The target was a secreted protein from Lysobacter sp.

Target sequence: MTSKLLSALSTAVLGVAALGQSAPAQAGNVSNAQLSCYIDTYAYDYATIGECTGVWTPGTANNPSQAVFQVVGLTAGSYTFYWTDMSTGQVGVCGTNSISCLRSIRVNQFKTVRVTVIDNATGASKTVSATAEFLDGWN

Starting antibody Fv, numbered sequentially along each chain: VH: EVKLVESGGGLVKPGGSLKLSCTASGIIISRGRMSWVRQIPEKRLEWVASINLYSITNYPDSVKGRFTISRDNVRNILYLQMSSLRSEDTALYYCARGWSMDYWGQGTLVTVSS VL: DIVMTQAAFSNPVTLGTSASISCRSTKSSEELGDDNSLYWYLQKPGQSPQLLIYQNYYRYSGVPDRFSSSGSGTDFTLRISRVEAEDVGVYYCAQVLVDPTTFGGGTKLEIK

This is the structural model for those sequences.
Amino acid sequence: MTSKLLSALSTAVLGVAALGQSAPAQAGNVSNAQLSCYIDTYAYDYATIGECTGVWTPGTANNPSQAVFQVVGLTAGSYTFYWTDMSTGQVGVCGTNSISCLRSIRVNQFKTVRVTVIDNATGASKTVSATAEFLDGWN
Amino acid sequence: EVKLVESGGGLVKPGGSLKLSCTASGIIISRGRMSWVRQIPEKRLEWVASINLYSITNYPDSVKGRFTISRDNVRNILYLQMSSLRSEDTALYYCARGWSMDYWGQGTLVTVSS
Amino acid sequence: DIVMTQAAFSNPVTLGTSASISCRSTKSSEELGDDNSLYWYLQKPGQSPQLLIYQNYYRYSGVPDRFSSSGSGTDFTLRISRVEAEDVGVYYCAQVLVDPTTFGGGTKLEIK
């Protein structure tokens, strides 16, 4: 269980969902935003904040595999996401409307990704990063 | 061996409700992303719901507010609760695992007809 | 939403020759951040879709090396060298980067 963030994750946040819905776009809150990641394998994946590790063995994952970066800790609201692949220096990856960013990752590679999250209603922003590492569990 | 088996499809009138199940073995559905994808016979595939390991759900506008994805992590069953069904919801409904959707069940047919 | 467009039928091919299947998106790979959002699936008659290519470049485990994917920007191509009878079916492209995940309409591979 990725317990640190599950309290924020599956909720459309407290109170917000109860208010429903013809109202103007609801202000969010970026102050608790964090960046979680995991390596998407056949086996048990572990999502962690700021740093995640996956292990390759034949039959458990493809090489390359997918490193999944997910913003967690947001309240209900409208947000814009600006992703940067810090490992390559490429800006503007993964689009501006995705709470997740997928990167290919090879055995013995790491990927660091940064995201700036902007609350569209208030203009508040927060920048967070995470590093995924994919290890060779065979050799 | 991974096995995904969908069930719960059937005939329902417009405006009705239906709950689909996907029973999984060989994987733990709470440890990855799971999706529902539908296919109108001989036509395109449409992703209609996902739930990730954080229990965050997502839907396209075509079904948002009418469909709810959920799971029972003890029994390893994925669900799709469908309400306010329309004729355009008639399709074969698959569950699929992972971001790559690299494993699919055989599908369960939902027919919405008066 | 990102629209993925495919022709409904390929040009018919003779067994043992090459086939190409095109996919076009309404957003370029540069707008999506890179080329690794594109996926290819095959649905053989009477079967569920199966993954062929993930992240535009990589064959899924067990997929023969006669399948390959190329392209960038808005235009992508799945190439099948030495087409075999078992390759008959409908080929779908998909983008997985931005929700909603969207699929092309499918291209049916036809054998002469």

Structures and binding changes alike were computed, not measured in the lab.

## Variant 1

Heavy-chain S55->L/heavy-chain R97->K/light-chain Q55->Y was made in the starting design, the first lead. S55 had no stable contact, R97 lay against target Y42, and Q55 against target Q66 and S104. The combination likely disfavored complex formation. No reliable pose emerged, so the setback could not be traced to any contact.

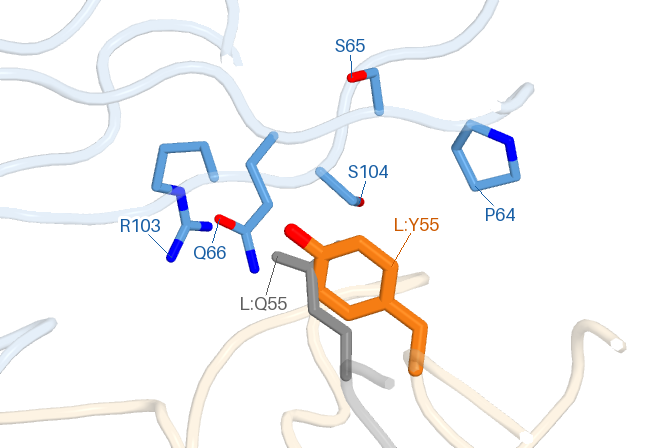
Light-chain Q55->Y near target Q66 and S104, with the old side chain gray, the new one orange and the target blue. In every panel, a dashed line is a polar contact in that particular model; only those that persist from model to model count as bonds in the text.

## Variant 2

In heavy-chain L53->V/S55->P, both in CDR-H2, the leucine had rested on target Y38 and A47, while the serine was free. In silico, affinity hardly changed, and the lead stayed. The shorter valine kept only target Y38, the proline found no partner, and heavy-chain N52 lost its hydrogen bond to target Q70. Those lost contacts were apparently dispensable here.

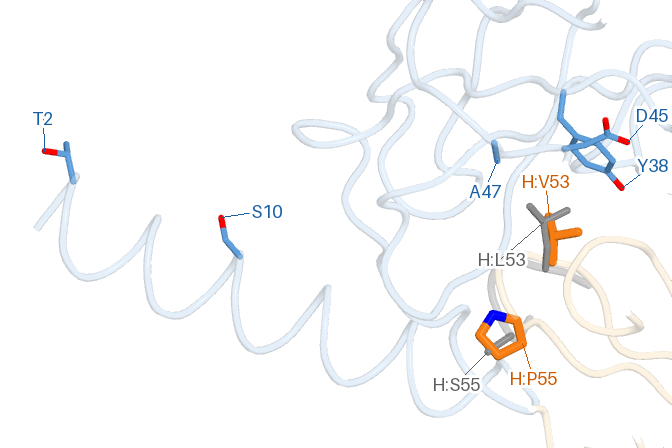
Heavy-chain L53->V/S55->P near target Y38 and A47.

## Variant 3

Next came heavy-chain Y54->F/light-chain E31->H/light-chain L97->R. Y54 had hydrogen-bonded to target S36 and packed against S36, A47, Q70 and V72. E31 had grazed target G95, and L97 had no regular partner. Together they were neutral for predicted binding and were not kept.

The pose shifted, and F54, lacking the hydroxyl, retained only packing on target S36 and A47. H31 still grazed target G95, and R97 brushed target L102. New contacts, including heavy-chain I56 against target Q70, may have offset the losses.

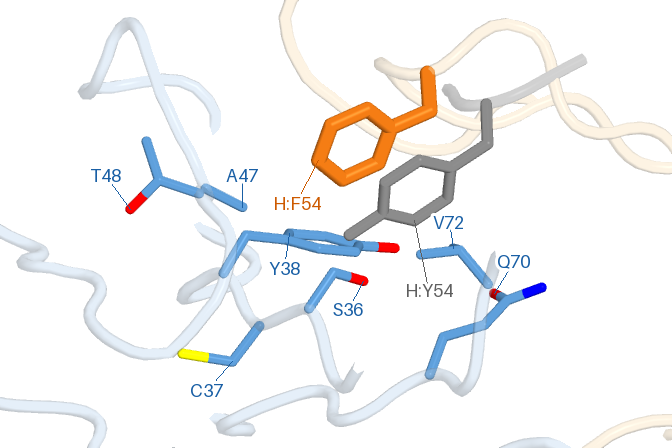
Heavy-chain Y54->F near target S36, A47, Q70 and V72.

## Variant 4

Heavy-chain I56->P/light-chain Y39->F/light-chain Y54->K replaced a residue that skimmed target Q70, along with two tyrosines. Y39 had hydrogen-bonded to target Q66, while Y54, in the framework, lay on target N62 and bonded to the P64 backbone. With these in place, the binder plausibly bound much worse in the model.

There was no dependable pose to inspect. Removing both tyrosine hydroxyls may have loosened the light chain's hold, though the proline could also have distorted CDR-H2.

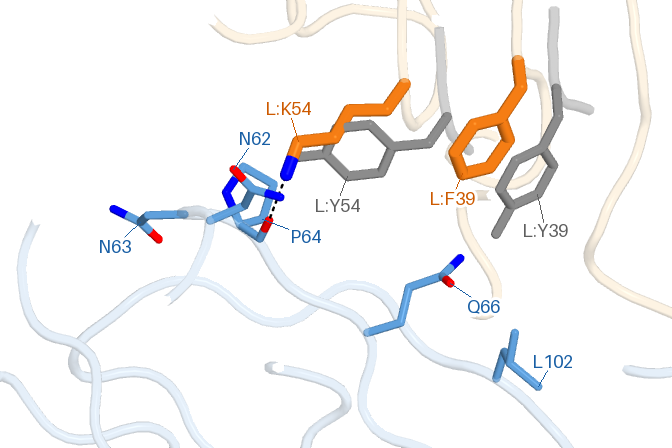
Light-chain Y54->K/Y39->F near target N62, P64 and Q66.

## Variant 5

Heavy-chain Y54->F/heavy-chain R97->K/light-chain Y39->Q revisited the contacts with the target's S36 patch, Y42 and Q66, respectively. It likely disfavored complex formation and was dropped.

F54 kept its packing but not its hydrogen bond, K97 only brushed target T41 and Y42, and Q39 made no lasting contact. The salt bridge to target R103 passed from light-chain D34 to D35. Since F54 had been tolerated in variant 3, the other mutations were likelier causes, though neither was isolated.

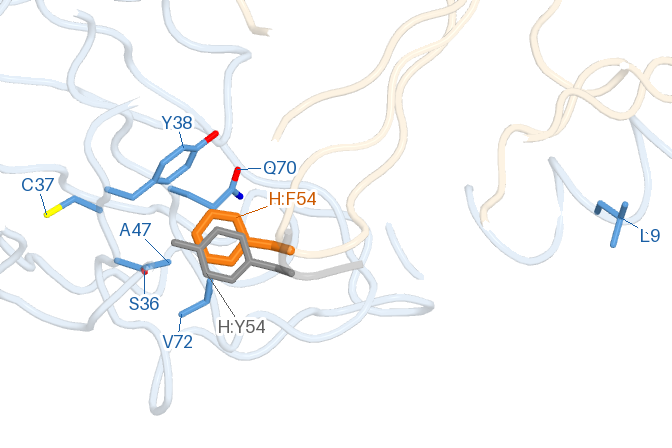
Heavy-chain Y54->F near target S36, A47, Q70 and V72.

## Variant 6

In heavy-chain R31->H/G98->N, the CDR-H1 arginine had leaned on target Y44, and the CDR-H3 glycine had just reached target D40. Computed affinity stayed about level, and the lead was retained.

H31 packed against target Y44 and Y46 and formed a backbone hydrogen bond with D45. N98 met target D40 and bonded to the T41 backbone, while light-chain G33 lost a bond to target Q90. Extra contacts did not guarantee a gain, perhaps because polar groups must give up water to make them.

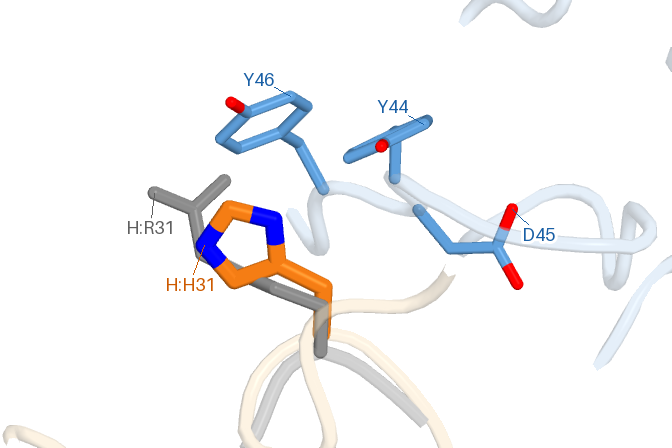
Heavy-chain R31->H near target Y44, D45 and Y46.

## Variant 7

Heavy-chain Y54->W/I56->L altered the tyrosine covering target S36, A47, Q70 and V72, and the isoleucine at the edge of Q70. The pair was a large improvement for predicted binding and became the current lead.

W54 kept the packing and the hydrogen bond to target S36, and also reached target C37, Y38 and V68. L56 only skimmed target Q70 and I99. The broad indole, which still carries a hydrogen-bond donor, probably covered these strands more fully than tyrosine or phenylalanine, although a contribution from the leucine could not be excluded.

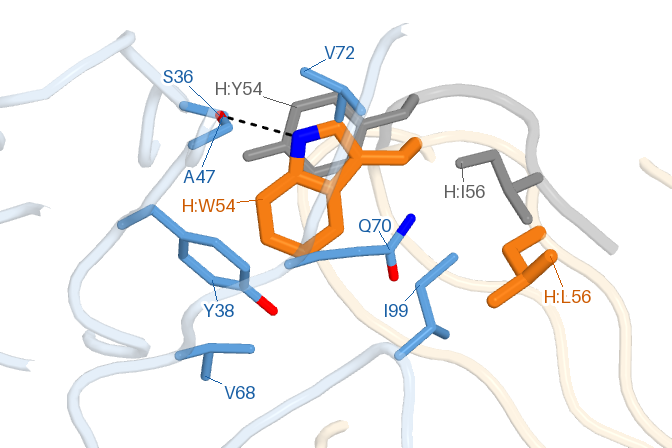
Heavy-chain Y54->W/I56->L near target S36, Y38, V68, Q70 and I99.

## Variant 8

Heavy-chain M101->L/light-chain D35->E/light-chain V98->P changed three CDR residues, none in regular contact with the target. The resulting binder plausibly bound better in the model, and all three were carried into the current lead.

E35 lay against target R103 and S104, forming a salt bridge with the first and a hydrogen bond with the second. L101 remained out of contact, P98 grazed target S98, and light-chain Y58 lost a bond to target R106. Glutamate's extra methylene may have brought its charge within reach, but the other mutations could have helped by shaping their loops.

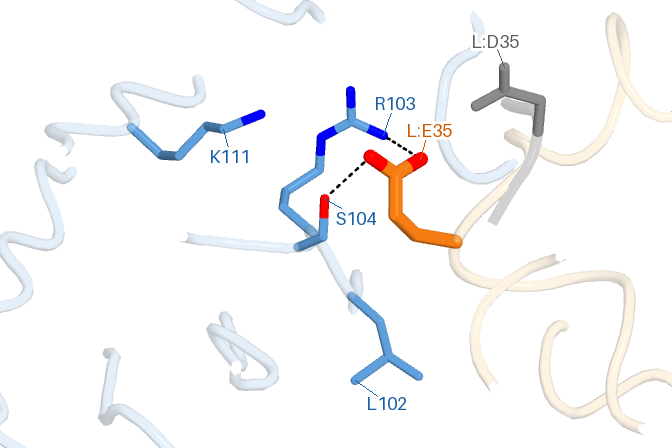
Light-chain D35->E near target R103, S104 and K111, with the old binder laid onto the new pose.

## Variant 9

In heavy-chain Y59->V/R97->V, the tyrosine had no target partner and the arginine had rested on target Y42. The pair likely left complex formation unaffected and was set aside. Neither valine engaged the target, while light-chain Y58 regained its bond to target R106. The arginine's packing therefore seemed expendable in this background.

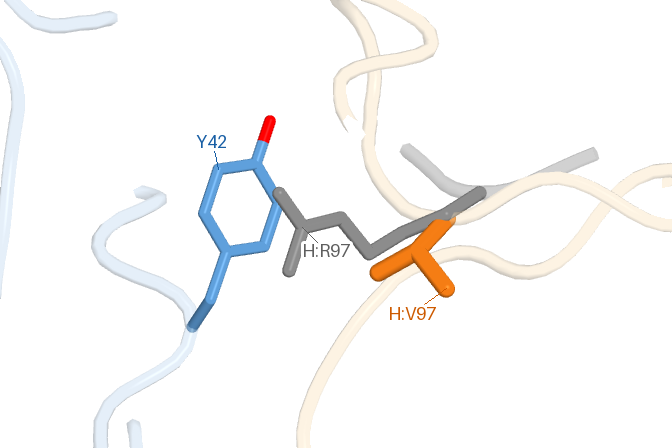
Heavy-chain R97->V near target Y42.

## Variant 10

Light-chain G33->R/Y54->H/Q55->R came next. G33 had skirted target G92 and V93, Y54 had engaged target N62 and the P64 backbone, and Q55 had lain on target Q66 and S104. In silico, affinity fell, so the current lead stood.

R33 found no partner, and H54 merely brushed target N62. R55 packed on target S65 and Q66 and bonded to S104 and the P64 backbone. These contacts perhaps failed to replace the tyrosine's, and added positive charge may have been unwelcome near target R103.

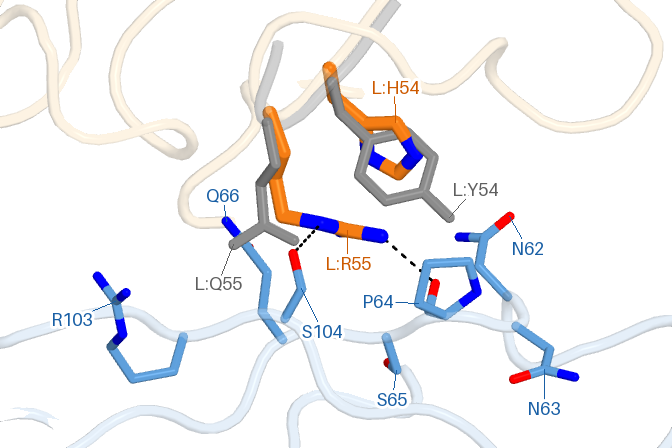
Light-chain Q55->R/Y54->H near target N62, P64, Q66, R103 and S104.

## Variant 11

Heavy-chain W99->Y/light-chain D34->F replaced a CDR-H3 tryptophan that bonded to target Y38 and packed on V68, S100 and L102, and an aspartate that had no stable contact in the current lead. The change was neutral for modelled binding and was not adopted.

Y99 kept only target V68 and L102, while F34 settled against target C94 and G95. Either the smaller ring sufficed on this hydrophobic patch or the phenylalanine compensated.

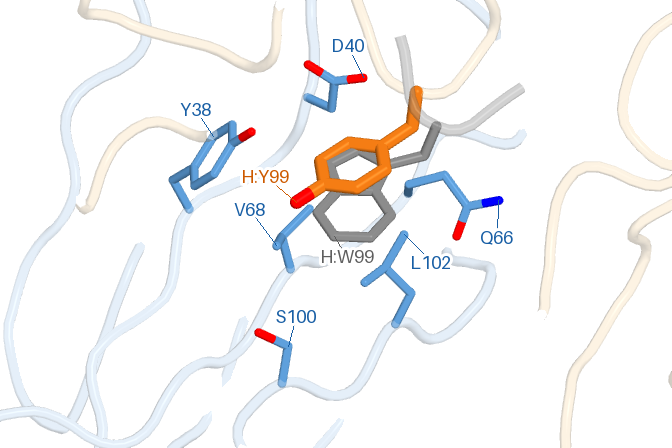
Heavy-chain W99->Y near target Y38, V68, S100 and L102.

## Variant 12

Heavy-chain R97->F/light-chain G33->R returned to the residue on target Y42 and the glycine beside target G92 and V93. The binder plausibly bound about the same in the model, leaving the current lead in place.

F97 kept the contact with target Y42, joined by heavy-chain Y103, and R33 grazed target Q90. Light-chain E35 lost its salt bridge to target R103, suggesting that this bridge was not essential. Tolerance of R33 here also pointed to light-chain positions 54 and 55 as the likelier trouble in variant 10.

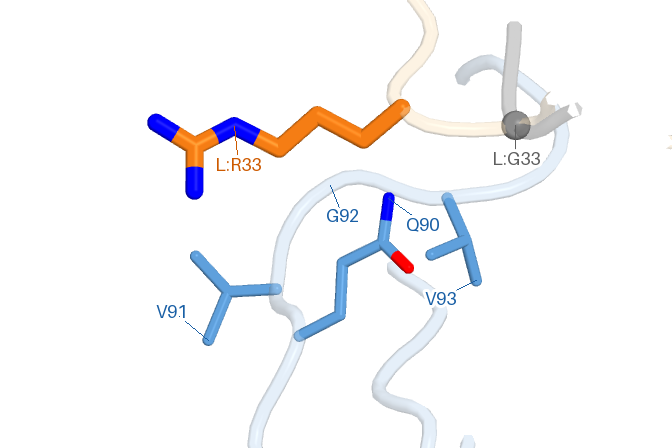
Light-chain G33->R near target Q90, G92 and V93.

## Variant 13

In heavy-chain I28->R/heavy-chain R31->Y/light-chain N36->T, the first two residues had flanked target Y44, and N36 had bonded to the backbone of target V93 and L102. The set likely left complex formation unaffected and was not kept.

R28 lost contact, Y31 stayed on target Y44, and T36 only brushed target L102 and R103. Light-chain E35 again lost its salt bridge. The contacts did not explain why these losses cost so little.

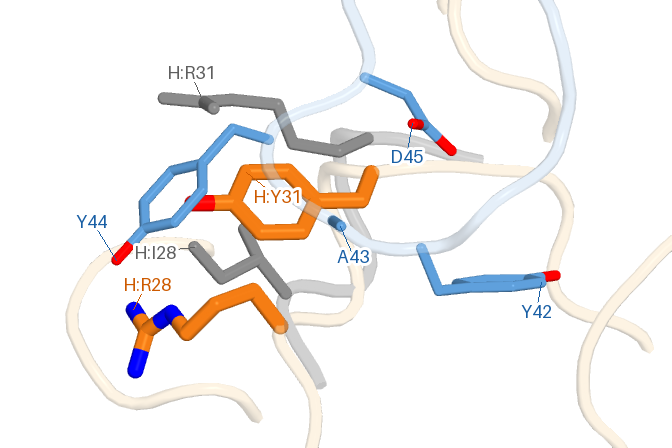
Heavy-chain R31->Y/I28->R near target Y44.

## Variant 14

Heavy-chain W99->Y/light-chain S29->M/light-chain Y60->F changed the tryptophan at target Y38, V68, S100 and L102, a serine without contacts, and a CDR-L2 tyrosine on target N62. In silico, affinity rose, and this became the current lead.

Y99 again held target V68 and L102, M29 had no partner, and F60 stayed on target N62. Heavy-chain R97 gained a salt bridge to target D40 and a bond to the T41 backbone, and heavy-chain Y103 met target Y42. A slight resettling of CDR-H3 may have been responsible, but Y99 had brought no gain in variant 11, so credit belonged to the combination.

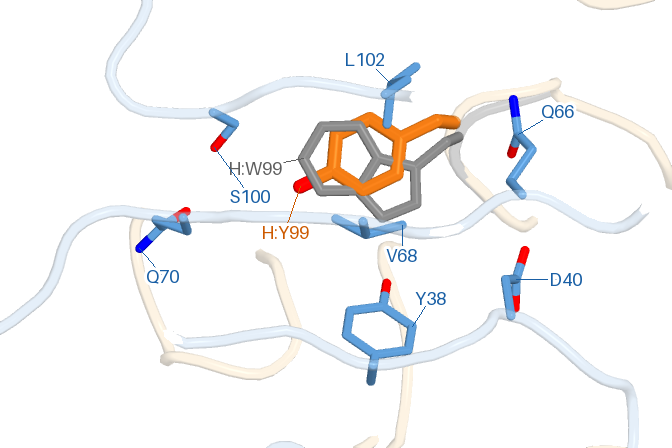
Heavy-chain W99->Y near target Y38, D40, V68 and L102.

## The final design and its target

Variant 14 was the best design overall, with a confidently modelled interface and far better predicted binding than the start. It carried heavy-chain Y54->W/I56->L/W99->Y/M101->L and light-chain S29->M/D35->E/Y60->F/V98->P.

Final sequence: VH: EVKLVESGGGLVKPGGSLKLSCTASGIIISRGRMSWVRQIPEKRLEWVASINLWSLTNYPDSVKGRFTISRDNVRNILYLQMSSLRSEDTALYYCARGYSLDYWGQGTLVTVSS VL: DIVMTQAAFSNPVTLGTSASISCRSTKSMEELGDENSLYWYLQKPGQSPQLLIYQNYYRFSGVPDRFSSSGSGTDFTLRISRVEAEDVGVYYCAQVLPDPTTFGGGTKLEIK

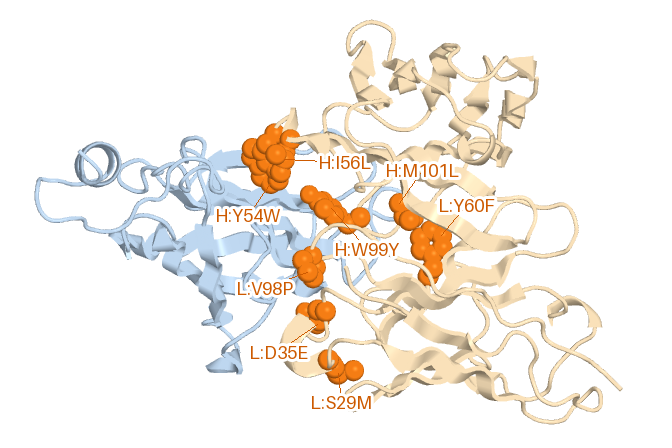
The final complex, with the target pale blue, the binder pale orange and side chains that differ from the start as orange spheres.

The predictions favored a large aromatic with a hydrogen-bond donor at heavy-chain 54, covering the target strands around S36, Y38, V68 and Q70. They accepted tyrosine or tryptophan at heavy-chain 99, over target V68 and L102, and leaned toward glutamate at light-chain 35, facing target R103, S104 and K111. Heavy-chain 31 and 97, beside target Y44 and Y42, were more permissive, although only arginine at 97 formed a salt bridge with target D40.

The predictions also favored keeping light-chain Y39, Y54 and Q55, whose polar side chains met target P64, Q66 and S104. Every variant that replaced any of them fared worse, as did both with lysine at heavy-chain 97. Because these mutations always came with others, they marked changes to avoid without establishing any single cause.